Mutating a nanobody against a blue copper protein

The target is a blue (type 1) copper domain-containing protein from Pseudomonadota, or possibly one domain of it: MKTIKSLLLVLGLSPMLVWAAGSMEGHASPASASKSAAGQPGKPAKVSRTVNVTMSDTMRFAPDSIQVKRGETVRFVVRNVGKVEHEMVIGTAAELKEHAQMMRSMPDAKHPTPNQITLAPGKQGTLVWQFDGPGTVEFACLVPGHFEAGMVGKVAVK

The starting binder is a nanobody of 116 residues: QVQLVESGGGLVQPGGRLRLSCAASGFTTSPIIMQWYRQSPGTERELVAAIFLKTGITDYGDSVKGRFTISRDNAKTTVYLEMNSLKPEDTATYYCSAADFFGRYWGRGTQVTVSS

The site on the target takes in the stretch from Ser56 to Arg60, a loop bearing Lys83 and Val84, the helical Arg104, and a loop and helix from Pro144 to Gly150. Numbering is sequential along each chain rather than by an antibody scheme, and both chains have an Arg104. All structures and outcomes are computed, with no confirmation by experiment.

Candidate 1. R104K changes the binder's CDR3 arginine, which rests on target Ala149, hydrogen-bonds to its backbone and lies near the like-charged target Arg60. The variant is predicted to be a worse binder than the starting design. Lysine keeps both interactions with Ala149 and is no longer close to Arg60, so the contacts leave the loss unexplained.

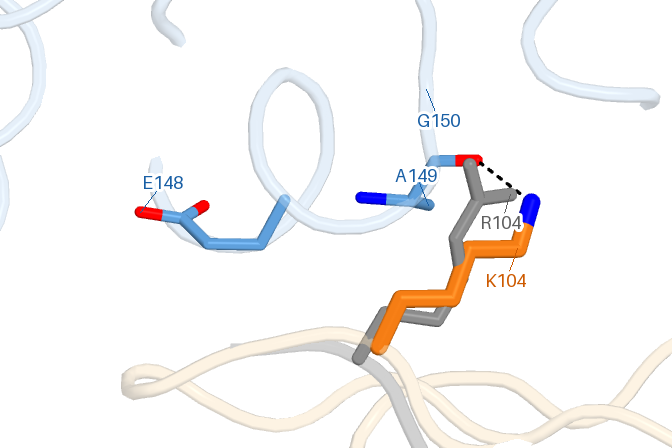
R104K beside target Glu148, Ala149 and Gly150, with the old side chain gray, the new one orange and target residues blue. Here and below, any dashes link polar atoms that lie close in one sampled model; some don't hold up in repeat predictions, and the text doesn't count them.

Candidate 2. F101Q+G103P alters CDR3, where Phe101 lies against target Arg104 and Pro144, its backbone hydrogen-bonded to that arginine, and Gly103 grazes target Glu148. Owing to this pair, the modelled complex weakens greatly. No reliable pose emerges. Proline may distort the loop, but the two effects cannot be separated.

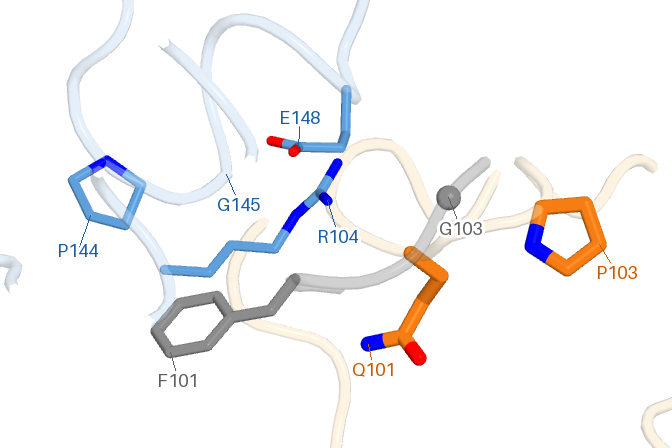
F101Q+G103P overlaid on the earlier pose, near target Arg104, Pro144 and Glu148.

Candidate 3. G103A adds a methyl group to the binder glycine that skims target Glu148. The mutation is classed as affinity-enhancing in the prediction and joins the running best. Alanine also makes little contact, but binder Phe102 now leans on target Arg104, and binder Phe52 on target Asp57. Being less flexible than glycine, alanine may steady CDR3.

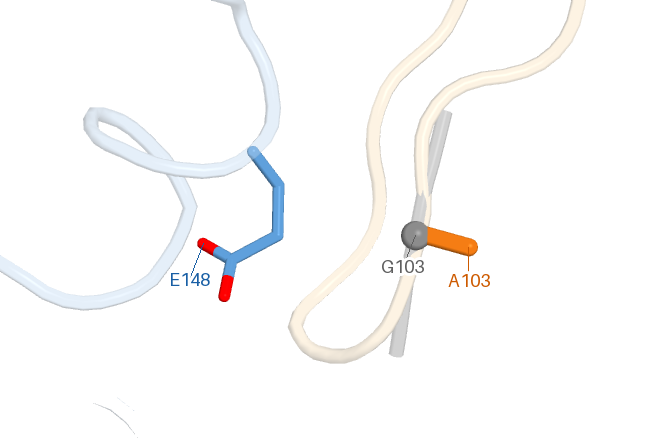
G103A near target Glu148.

Candidate 4. F101E replaces the CDR3 ring lying against target Arg104 and Pro144. It yields a binder expected to grip the target far more firmly, and is carried forward. Glutamate gives up Pro144 but keeps the packing and backbone hydrogen bond with the arginine, while binder Ile33 reaches target His146. A negative charge plausibly suits this positive neighbor, although no salt bridge is seen.

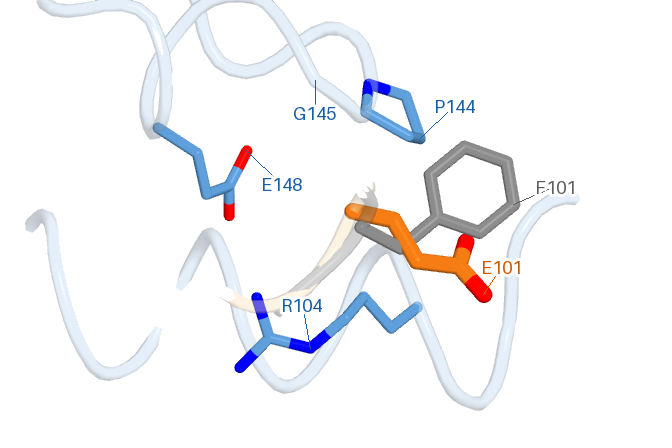
F101E with target Arg104, Pro144, Gly145 and Glu148.

Candidate 5. F52Y adds a hydroxyl to the CDR2 ring that contacts target Asp57, Met59, Val84 and His146. The variant is predicted to be about as good a binder as the running best and is not kept. Tyrosine loses Asp57 and hydrogen-bonds to His146, and binder Ile33 and Gln35 gain contact with target Ala149. The new bonds may only repay the cost of removing polar groups from water.

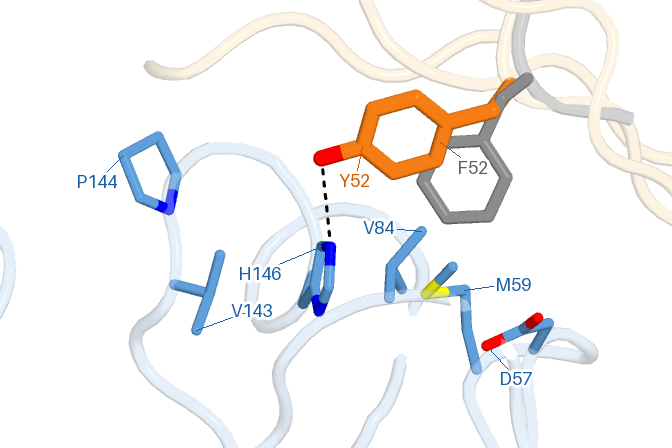
F52Y among target Asp57, Met59, Val84 and His146.

Candidate 6. R104I puts a branched hydrocarbon where the binder's arginine touches target Ala149 and bonds to its backbone. With this mutation, the computed complex weakens sharply. Isoleucine still touches Ala149, but the hydrogen bond disappears, as does the contact between binder Ile33 and target His146. The target backbone here probably needs a polar partner.

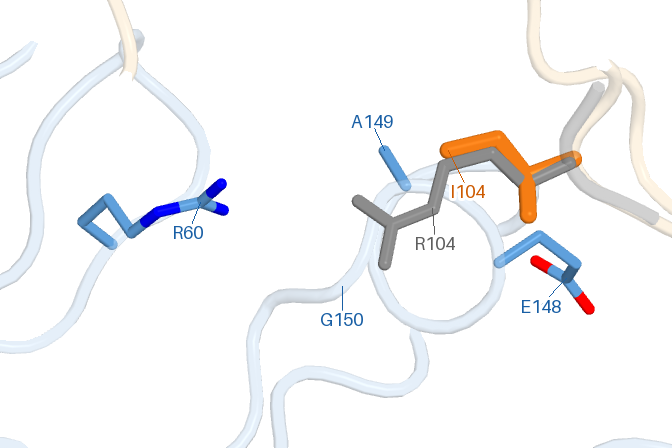
R104I near target Arg60, Glu148 and Ala149.

Candidate 7. I33Y enlarges the CDR1 residue that sits against target Met59 and His146. The prediction classes it as strongly affinity-reducing. The variant has no dependable pose, which suggests that a tyrosine ring is too bulky for this space.

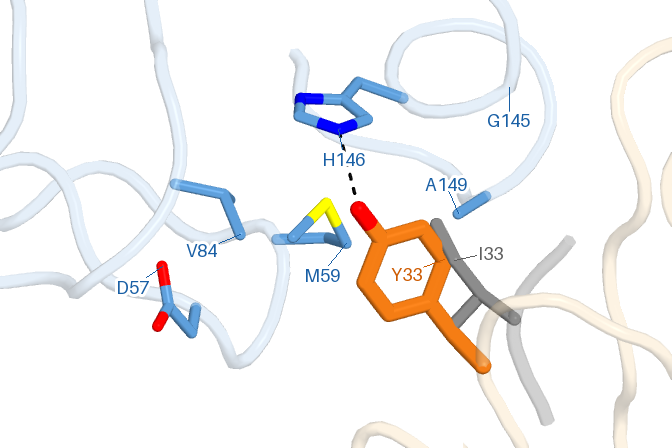
I33Y with target Met59, His146 and Ala149.

Candidate 8. I32Y changes the neighboring CDR1 residue, which only brushes target Pro144 and Gly145. The resulting binder is expected to hold the target much less firmly than the running best. Tyrosine settles against both residues, while binder Ile33 loses target His146. The ring may displace CDR1, so added contact need not be an advantage.

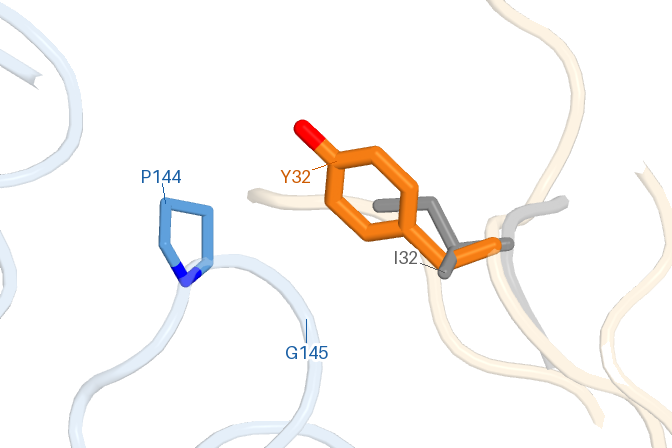
I32Y beside target Pro144 and Gly145.

Candidate 9. F52I+D100T replaces the CDR2 ring on target Asp57, Met59, Val84 and His146, together with a CDR3 aspartate at the fringe of target Gly145 and Glu148. The variant is predicted to be a better binder and becomes the running best. Ile52 retains only the hydrophobic Met59 and Val84, and Thr100 stays peripheral. Binder Ile33 gains target Ala149, binder Gln35 and Tyr37 hydrogen-bond to its backbone, and binder Asp59 no longer crowds the like-charged target Asp57. Closer seating or less repulsion near Glu148 could contribute, but neither mutation can be credited alone.

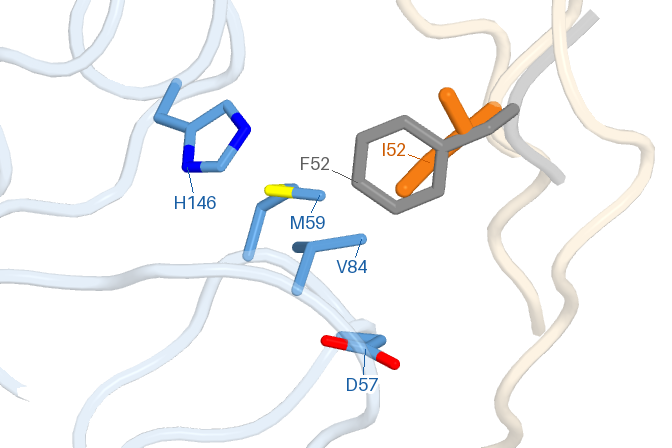
F52I among target Asp57, Met59, Val84 and His146.

Candidate 10. I33M+Q35H alters CDR1, where Ile33 rests on target Met59 and Ala149, and Gln35 hydrogen-bonds to the backbones of target Thr58 and Ala149. Owing to these mutations, the modelled complex becomes far weaker. No trustworthy pose is found. Histidine may fail to bridge the two backbones, or methionine may fit poorly.

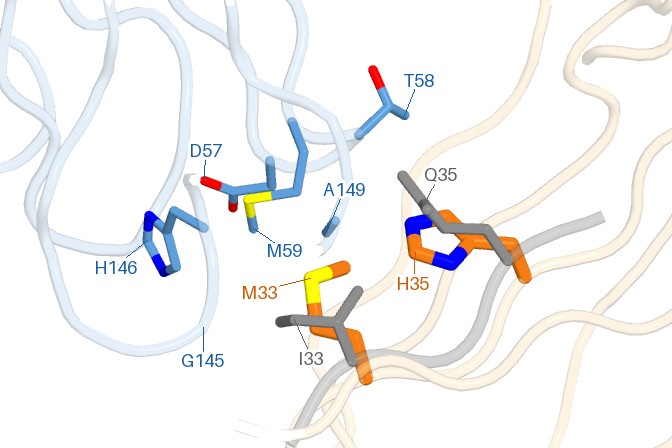
I33M+Q35H with target Thr58, Met59 and Ala149.

Candidate 11. A99G+R104Q changes two CDR3 residues that lie on target Glu148 and Ala149, the arginine also bonding to the Ala149 backbone. The pair is classed as severely affinity-reducing in the prediction. Its placement is too uncertain to show contacts. Glycine removes a packing methyl and may loosen the loop, though glutamine could also be responsible.

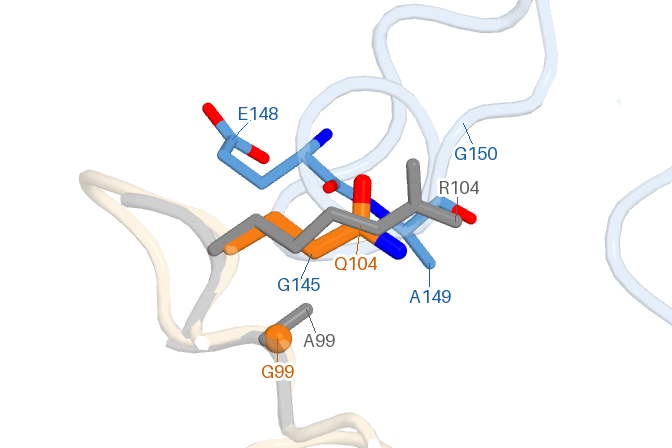
A99G+R104Q overlaid on the earlier pose, near target Glu148 and Ala149.

Candidate 12. I57W enlarges the CDR2 residue resting on target Asp57 and Lys83. It yields a binder with a much looser predicted grip. Tryptophan keeps Lys83 but loses Asp57, perhaps because the broad indole cannot nestle where isoleucine does.

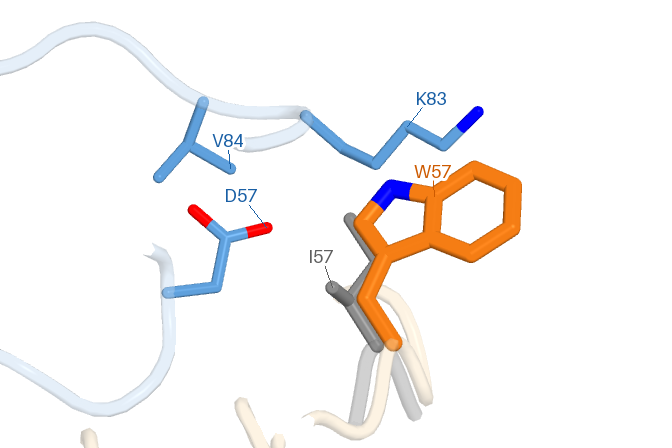
I57W near target Asp57, Lys83 and Val84.

Candidate 13. E101D shortens the binder's acidic residue against target Arg104. The variant is predicted to bind about as well as the running best, which stays unchanged. Aspartate preserves the packing and the backbone hydrogen bond, consistent with charge mattering more than reach.

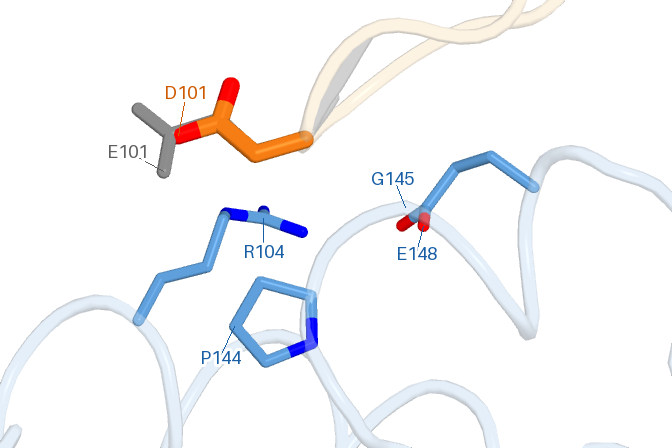
E101D with target Arg104, Pro144 and Glu148.

Candidate 14. T100S removes a methyl from the CDR3 residue at the edge of target Gly145 and Glu148. The computed complex stays about as stable as before, and threonine is retained. Serine is equally peripheral, so the methyl probably contributes little.

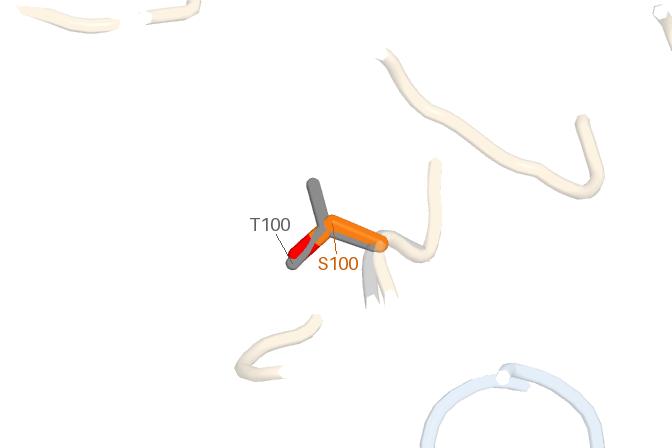
T100S, with no target residue close enough to be drawn.

Candidate 15. F102Q+A103R replaces the CDR3 ring on target Arg104 and the alanine that skims target Glu148. The prediction classes the pair as roughly affinity-neutral, and it is not adopted. Gln102 only brushes those two residues, Arg103 hardly reaches Glu148, and binder Glu101 picks up target Pro144. Both positions seem tolerant, although opposing effects could cancel.

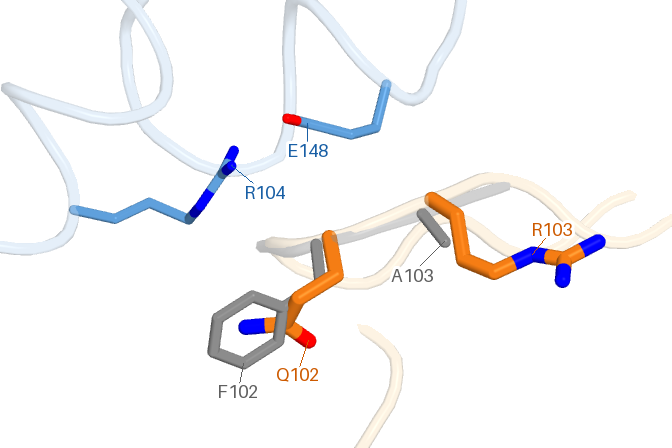
F102Q+A103R near target Arg104 and Glu148.

Candidate 16. R104N shortens and neutralizes the binder residue that covers target Glu148 and Ala149 and bonds to the Ala149 backbone. This binder is expected to grip about as firmly as the running best, and is set aside. Asparagine rests on Glu148 and hydrogen-bonds to that backbone instead. A positive charge thus appears dispensable here.

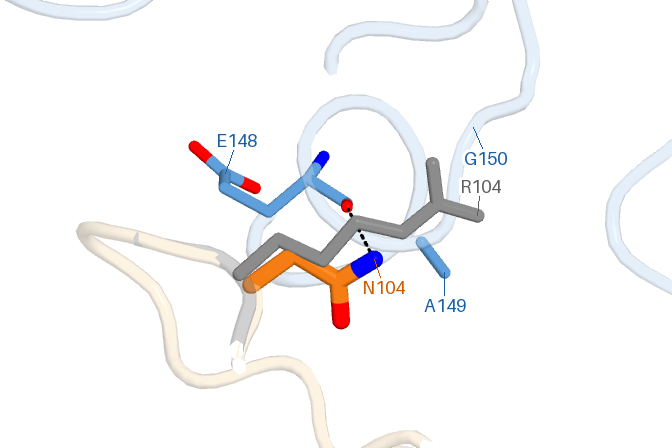
R104N beside target Glu148, Ala149 and Gly150.

Candidate 17. E101N+R104H changes the binder glutamate against target Arg104 and the binder arginine on target Glu148 and Ala149. The variant is predicted to be a worse binder than the running best. Asn101 keeps the glutamate's contacts, His104 retains the packing but bonds to the Glu148 backbone, and binder Ile32 gains target Pro144. Losing the negative charge is a plausible cause, though histidine may share the blame.

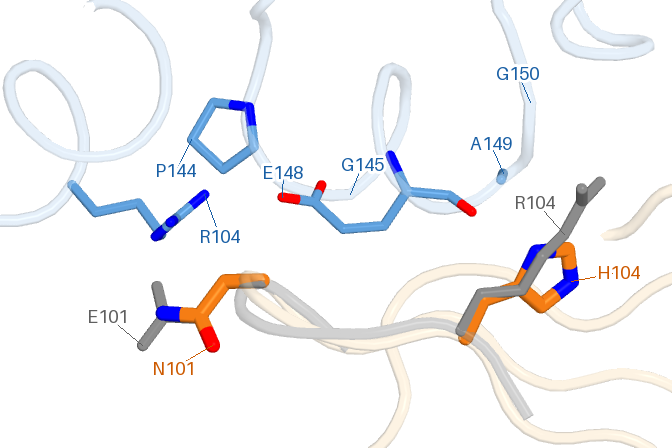
E101N+R104H with target Arg104, Glu148 and Ala149.

Candidate 18. I52L+E101W alters the CDR2 residue on target Met59 and Val84 and the CDR3 glutamate on target Arg104. Owing to the pair, the modelled complex weakens. Both new residues keep the old contacts and tryptophan adds target Pro144, but binder Tyr37 loses its bond to the target Ala149 backbone. The result fits a preference for an acid at 101, without excluding an effect of leucine.

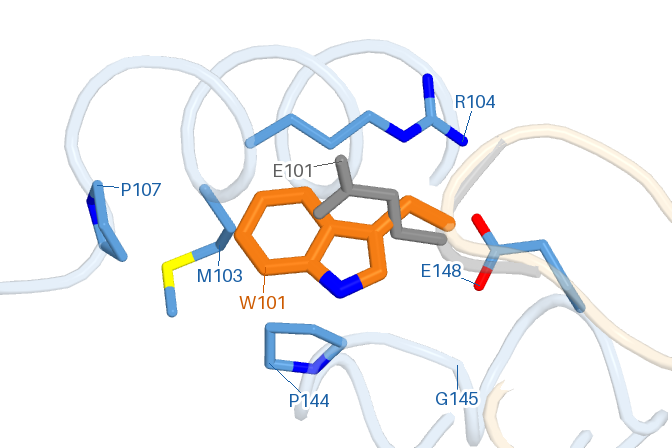
E101W with target Arg104, Pro144 and Glu148.

The overall best is candidate 9, which carries F52I+D100T+F101E+G103A and is predicted, with a confident interface, to bind far better than the starting design: QVQLVESGGGLVQPGGRLRLSCAASGFTTSPIIMQWYRQSPGTERELVAAIILKTGITDYGDSVKGRFTISRDNAKTTVYLEMNSLKPEDTATYYCSAATEFARYWGRGTQVTVSS

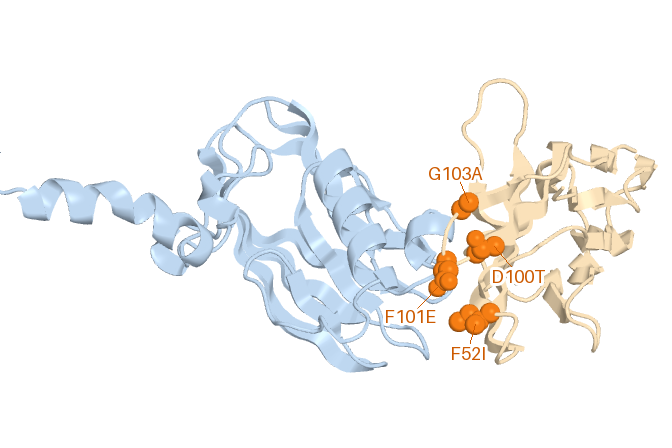
The final complex, with the target pale blue, the binder pale orange and the side chains that differ from the start as orange spheres.

Against this target, the predictions favor compact hydrophobic side chains around Met59, Val84 and Lys83, supplied by isoleucines at binder positions 33, 52 and 57. They also favor polar partners for the target's backbone: binder Gln35 bonds to Thr58 and Ala149, Tyr37 to Ala149, and Asp59 to Asp57. Binder position 104 does best with arginine or asparagine next to target Glu148 and Ala149, alongside the small Ala99. A hydrogen bond there is not sufficient, since lysine makes one and still fares worse.

Facing target Arg104, the predictions favor glutamate or aspartate at binder position 101. In the same loop, alanine is preferred to glycine at 103, and threonine or serine serves at 100. The substitutions to avoid are large aromatics at 32, 33 and 57 and isoleucine at 104. Proline at 103, glycine at 99, methionine at 33 and histidine at 35 are suspect, although each is tested only alongside another mutation.